User: The target is a STAS domain-containing protein from Pseudomonadota, possibly a single domain of it.

Target sequence: MTQNEGNLRVIRQTNQNIVIMEGMLDHEFARSLVPLAEKLTPPIIFDASRVSLITAAGSRVLLAFYQHFGVKPVLLNASPNILDVLKLTGTINYITLANDQPSLLGSTAK

Starting minibinder: MSDEEVDRIFERGRSSGTIQSLAYYAARAFLALVDDGESLHEAFRRAARAFRRKQRERHPGERRTDDELEDVLLAKLLEVARERA

Modelled complex:
């Protein structure tokens, strides 16, 4: 049975790893991200363009990537409701936000 | 803000046994911690911990995980925060 409120696809490139997320980044989906910390190396870009919702567990997983690697993951194309969650959980201070330019690391998106 | 002050917020809602009522008072605790100068991360962590503890104390049969309980609190916080915006 596929109980997915979200889908995950990883694109491994020479200079970066892109994790494309779709649906709801809920606690079950967030658990699917955990093994990637053992498989991927920074820089890691989480593409949230198709993410409709993020939970506390999702927020915590993004923070855990920072704690594990010592490098802020990039969160690409996060909607305002996702940003609200990241602010309320305090996770926003441990990620780099960007829009539509995955090759731009550490930039402030406009 | 002391842990006693946080717990006192939950005491105001003890007549209701629902998880939604408890989440509301946990959201109030979060806001009080932020107003008192806690970082958002620490305020959320402390409020979530108190919420999980109180929920399990009042409902020993609670089967939701810590993550699932935090999601209930987060949903309530979003409601409260958007009403204040």
């Amino acid at each position: 049975m596929t109980q997915n409120e979200g889908n995950l696809r990883v694109i491994r490139q020479t200079n970066q790893n892109i994790v494309i997320m779709e649906g709801m980044l809920d606690h079950e989906f967030a658990r699917s991200l955990v093994p990637l910390a053992e498989k991927l190396t920074p820089p890691i870009i989480f593409d949230a363009s198709r993410v409709s919702l993020i939970t506390a567990a999702g927020s915590r997983v993004l923070l855990a990537f920072y704690q594990h690697f010592g490098v802020k993951p990039v969160l690409l194309n996060a909607s305002p409701n996702i940003l609200d969650v990241l602010k309320l959980t305090g996770t926003i201070n441990y990620i780099t936000l960007a829009n539509d330019q995955p090759s731009l690391l550490g930039s402030t998106a406009k | 803000m002391s842990d006693e002050e946080v717990d006192r917020i939950f005491e105001r809602g003890r007549s209701s046994g629902t998880i939604q009522s408890l989440a509301y008072y946990a959201a109030r605790a979060f806001l009080a911690l932020v107003d008192d100068g806690e970082s958002l991360h620490e305020a959320f962590r402390r409020a979530a911990r108190a919420f999980r503890r109180k929920q399990r104390e009042r409902h020993p049969g609670e089967r939701r995980t810590d993550d699932e309980l935090e999601d209930v609190l987060l949903a309530k916080l979003l409601e409260v925060a958007r009403e204040r915006a």

Where is the binding site?

Reply: The target offers a largely nonpolar patch around T55, A56, V85, L88 and T89, bordered by charged R60 and D84. Binder helix 4 makes most of the contacts, helped by helices 2 and 3. All structures and binding effects here are computed, not measured. Each variant is compared with the parent sequence, the best design so far, and only improvements carry forward.

User: What does R82Y do? Binder R82, on helix 4, forms a salt bridge with target D84.

Reply: The modelled interaction gets much weaker, and no reliable pose emerges. Neutral tyrosine probably cannot replace the charge pairing.

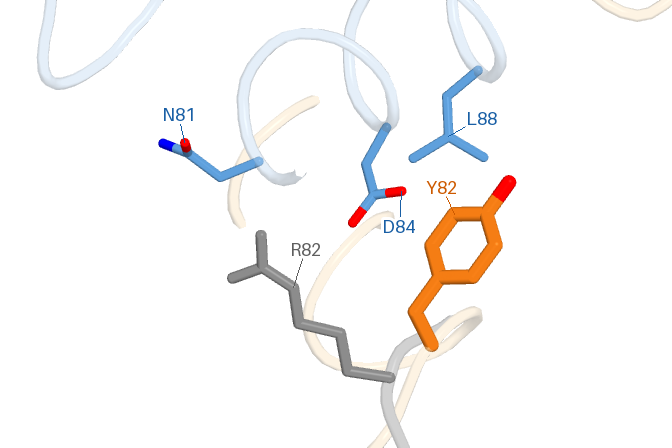
R82Y overlaid on the parent pose near target N81, D84 and L88, with the old side chain gray, the new one orange and target residues blue. Only one of the repeated predictions is pictured each time, with dashes for its possible hydrogen bonds; some don't hold up in repeat predictions, and the text doesn't count them.

User: And L74Y? This helix 4 leucine rests against target T55, A56 and V85.

Reply: A much weaker modelled interaction results, with the binder's placement uncertain. Tyrosine may be too bulky for this spot.

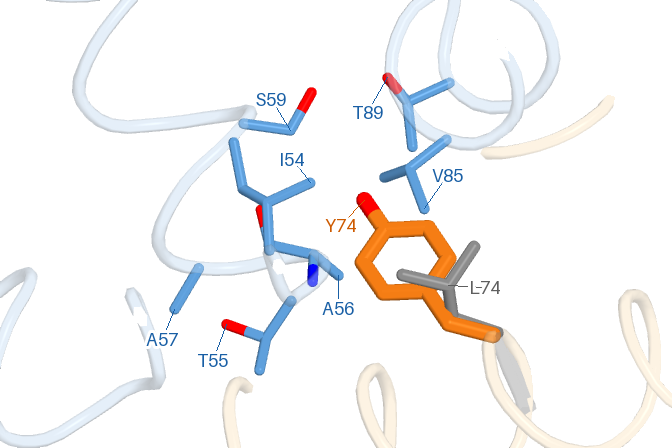
L74Y overlaid on the parent pose near target T55, A56 and V85.

User: What about R82E, at the arginine paired with target D84?

Reply: The modelled interaction weakens sharply, leaving no dependable pose. Glutamate likely turns attraction to D84 into repulsion.

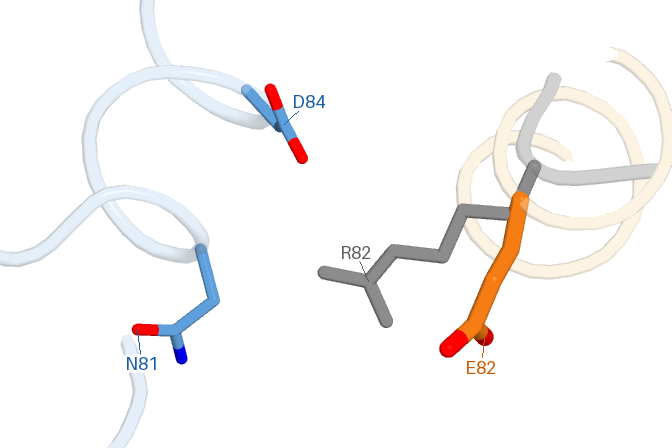
R82E overlaid on the parent pose beside target N81 and D84.

User: On helix 3, H41 grazes target L63, T89 and G90, while F44 contacts A56 and T89. How does H41N with F44L fare?

Reply: Together they make the modelled interaction far weaker. The docking is uncertain, and neither swap can be blamed individually.

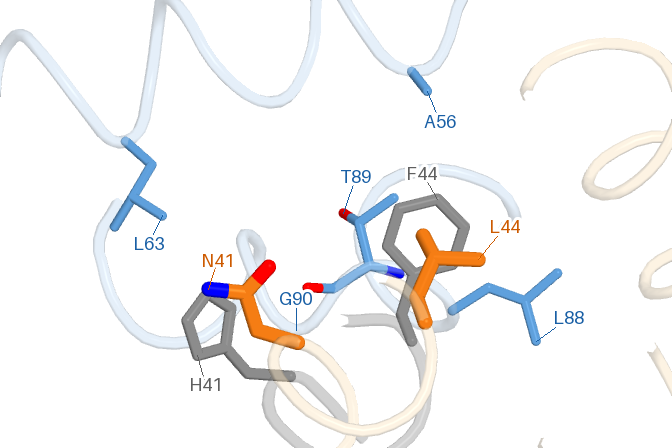
H41N and F44L near target A56, L63 and T89.

User: E68, on helix 4, has no stable target contact. What happens with E68K?

Reply: The modelled interaction gets weaker, without a trustworthy pose. Direct contacts don't explain this, though the charge reversal might disfavor an approach to target R60.

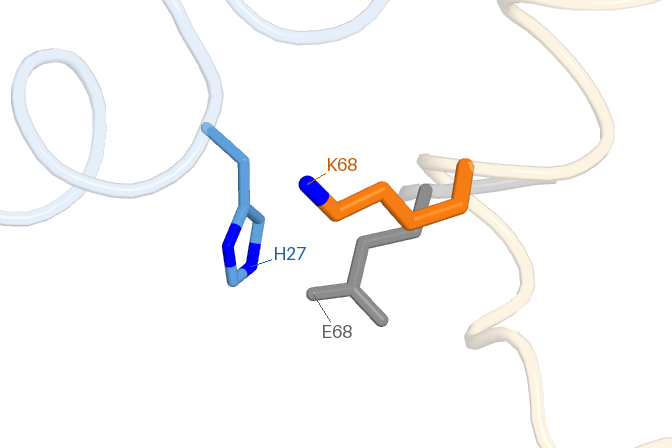
E68K near target H27.

User: What about L40A with R58E, both on helix 3? L40 brushes target K87 through G90, and R58 makes no lasting contact.

Reply: The modelled interaction gets much stronger, and both swaps enter the parent sequence. A40 brushes the same residues, E58 still lacks a partner, and binder D67 gains a hydrogen bond to target H27. The smaller alanine might let the binder settle better, or the charge change might help; their effects aren't separated.

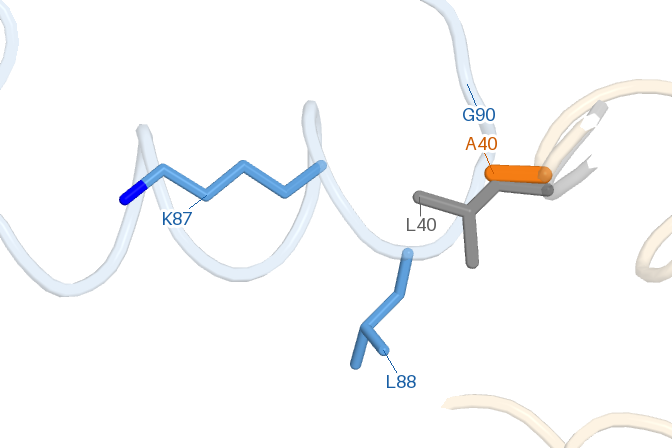
L40A beside target K87, L88 and G90.

User: Suppose A40S joins L74F. A40 skims that same stretch, and L74 now contacts target T55, A56, V85 and L88.

Reply: This variant has a far weaker modelled interaction and no convincing pose. Crowding by the ring would echo L74Y, but the polar serine could also contribute.

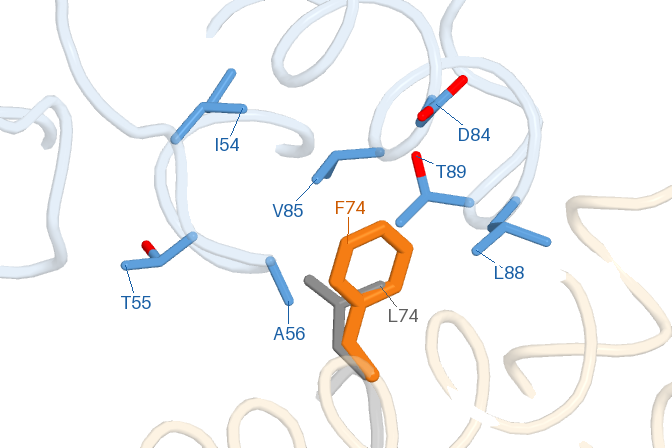
L74F overlaid on the parent pose near target T55, A56, V85 and L88.

User: And D67S? On helix 4, D67 lies against target H27, hydrogen-bonds to it and forms a salt bridge with R60.

Reply: The modelled interaction becomes much weaker, with the placement unresolved. Serine is perhaps too short to reach these polar partners.

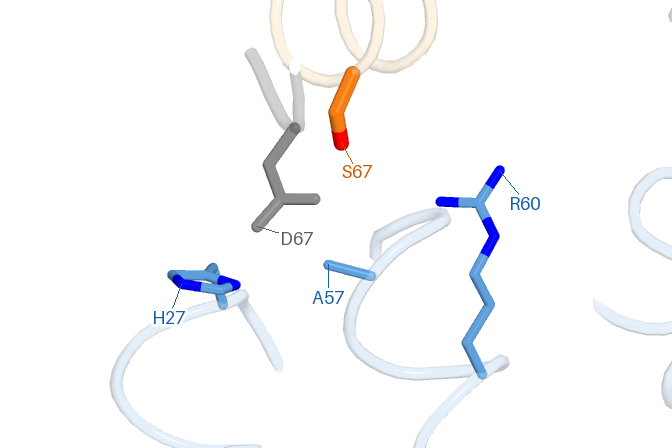
D67S near target H27, A57 and R60.

User: How about E70Y with L74T? E70, on helix 4, touches target A56 and pairs with R60; L74 meets T55, A56, V85 and L88.

Reply: The pair greatly weakens the modelled interaction, and no clear pose remains. Losing a salt bridge, losing nonpolar packing, or both could be responsible.

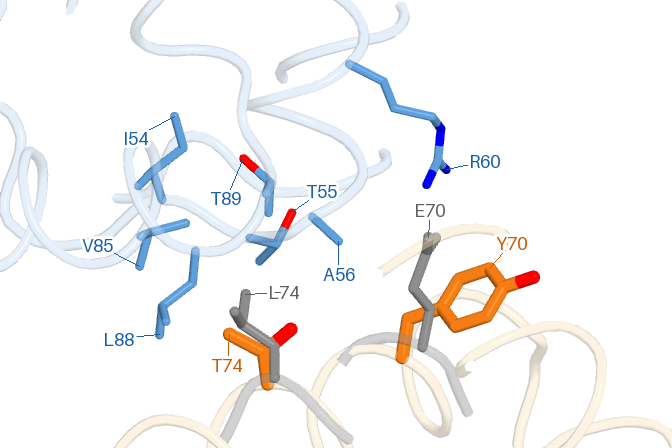
E70Y and L74T overlaid on the parent pose near target A56, R60 and V85.

User: L31, on helix 2, has no consistent target contact. What does L31F do?

Reply: It makes the modelled interaction stronger and joins the parent sequence. The larger ring just reaches target L88, plausibly extending the nonpolar cover, though so light a contact explains little.

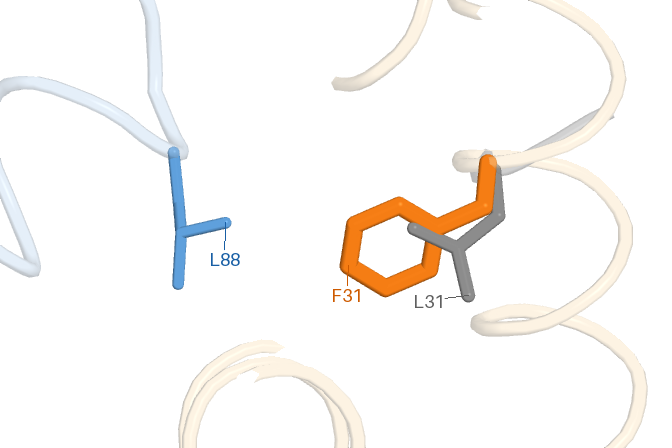
L31F beside target L88.

User: What about F44A, where the ring sits against target A56 and T89?

Reply: The modelled interaction is far weaker, and the binder cannot be placed reliably. Alanine probably leaves a gap in the packing.

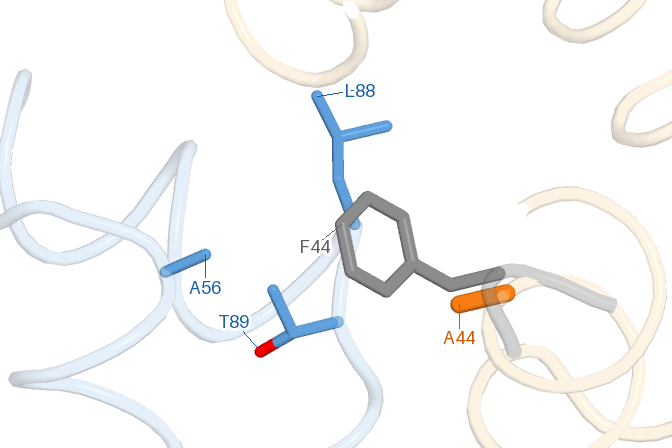
F44A near target A56, L88 and T89.

User: And F30Y? This helix 2 phenylalanine leans on target L88.

Reply: The modelled interaction gets stronger, so Y30 is carried forward. It keeps the packing and adds a hydrogen bond to the L88 backbone, while binder H41 settles against target L63. The hydroxyl likely supplies a polar anchor without sacrificing the ring.

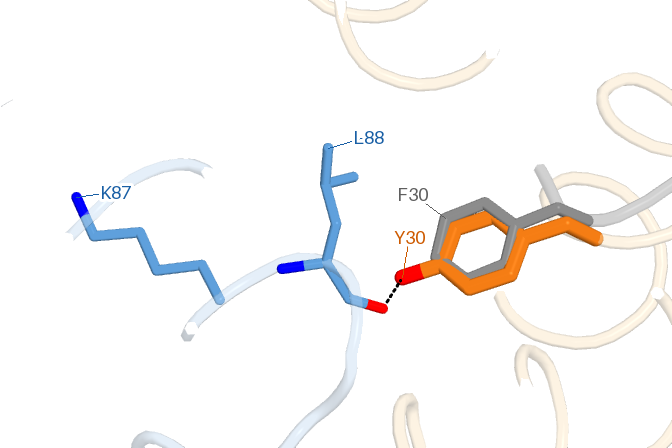
F30Y beside target K87 and L88.

User: A81, on helix 4, only grazes target L88. What comes of A81M?

Reply: The modelled interaction stays about the same, and the parent sequence keeps alanine. Methionine contacts target D84 and L88, and binder L77 also meets L88. Extra contact evidently need not bring a predicted gain.

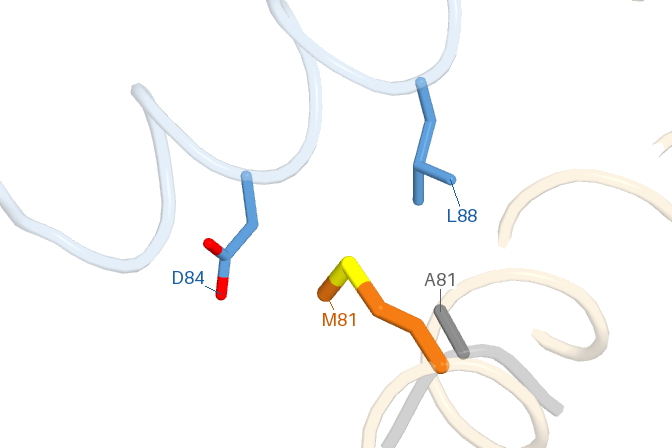
A81M near target D84 and L88.

User: How does F44M fare, replacing the ring against target A56 and T89?

Reply: There is little change in the modelled interaction, so F44 stays. Methionine retains T89 but not A56, and binder H41 loses its packing against target L63. A long nonpolar side chain seems to fill enough space where alanine cannot.

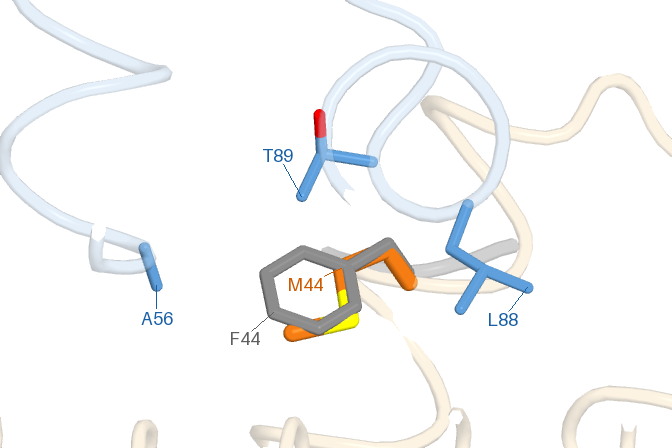
F44M near target A56, L88 and T89.

User: What about F31T with L77Y? F31 now rests against target L88, which L77 on helix 4 only brushes.

Reply: The modelled interaction gets much weaker. Y77 lies against L88, while T31 has no stable contact. Losing the ring at 31 may be the cost, but tyrosine at 77 could also be unfavorable.

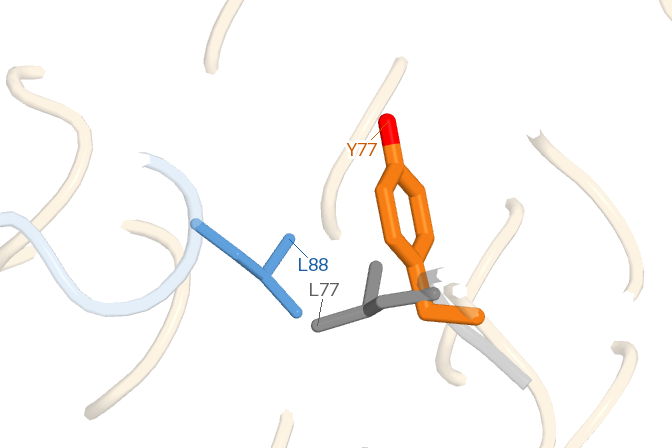
L77Y beside target L88.

User: And D67N with L74I? D67 engages target H27 and R60, while L74 contacts T55, A56 and V85.

Reply: The modelled interaction holds roughly steady, and neither swap is kept. N67 loses H27 and the salt bridge but hydrogen-bonds to R60, while I74 trades T55 for T89. Binder L77 gains target L88, and F44 and E70 lose A56. A neutral hydrogen-bonding partner for R60 appears sufficient here.

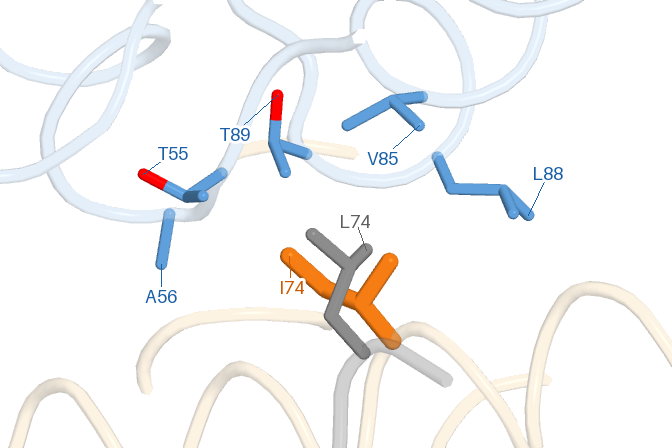
L74I, from the paired swap, near target T55, A56, V85 and T89.

User: What does L74I do alone, starting from those same leucine contacts?

Reply: The modelled interaction is essentially unchanged, so leucine remains. Isoleucine again meets target A56, V85 and T89, with the same shifts at binder L77, F44 and E70. An aliphatic side chain of this size seems to fit, and the comparison suggests that D67N costs little alongside it.

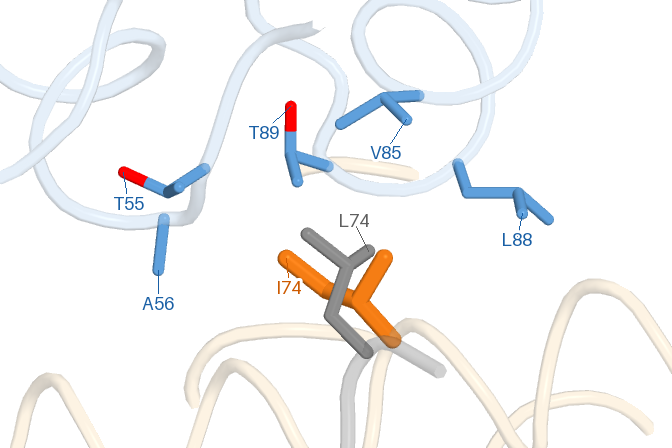
L74I alone near target T55, A56, V85 and T89.

User: And F31Y, at the ring resting on target L88?

Reply: It leaves the modelled interaction about level and isn't adopted. Tyrosine only skims L88, and its hydroxyl apparently finds no target partner, unlike that of Y30.

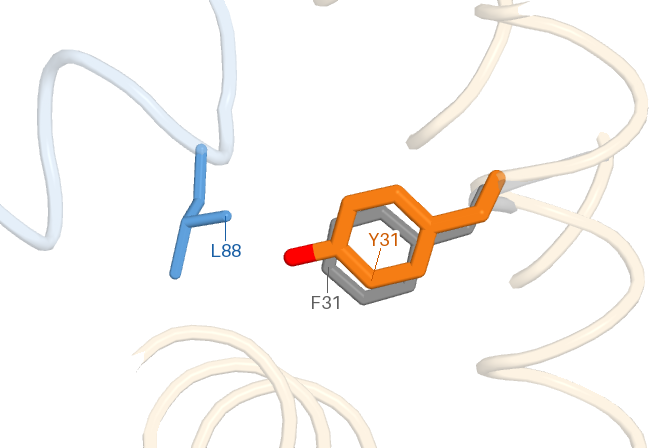
F31Y beside target L88.

User: Which design is best overall?

Reply: The one carrying F30Y, L31F, L40A and R58E. Its modelled interaction is much stronger than the starting design's, and its interface is confidently predicted.

Final sequence: MSDEEVDRIFERGRSSGTIQSLAYYAARAYFALVDDGESAHEAFRRAARAFRRKQREEHPGERRTDDELEDVLLAKLLEVARERA

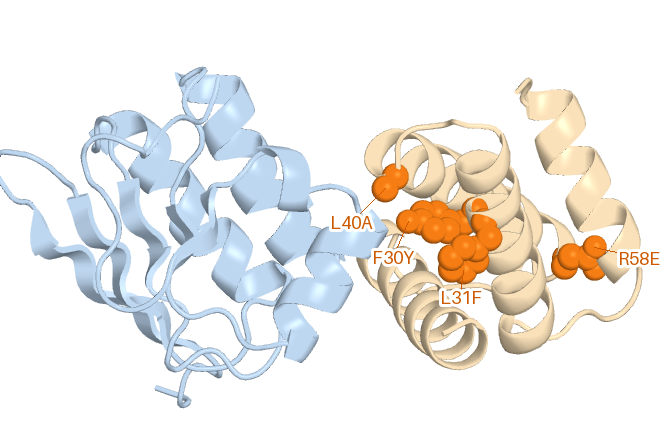
The whole final complex, with the target pale blue, the binder pale orange and side chains that differ from the start as orange spheres.

User: What does this target want from a binder?

Reply: The predictions favor a well-fitted nonpolar center. That means leucine or isoleucine at binder position 74 against target A56 and V85, and phenylalanine or methionine at 44 against T89. Target L88 is best covered by binder L78, an aromatic ring at 31 and a tyrosine at 30 that also bonds to its backbone. Binder H41 adds a seemingly dispensable contact with target L63.

Around that center, they favor polar partners: binder D67 and E70 for target R60, D71 for the A56 backbone, and arginine at 82, which pairs with D84 in the starting model. Asparagine at 67 is tolerated alongside I74, and A40 and E58 are favored as a pair.

They disfavor tyrosine at 74, alanine at 44, serine at 67, lysine at 68, and tyrosine or glutamate at 82. Phenylalanine or threonine at 74 and threonine at 31 also look risky, though each appears only with a second swap.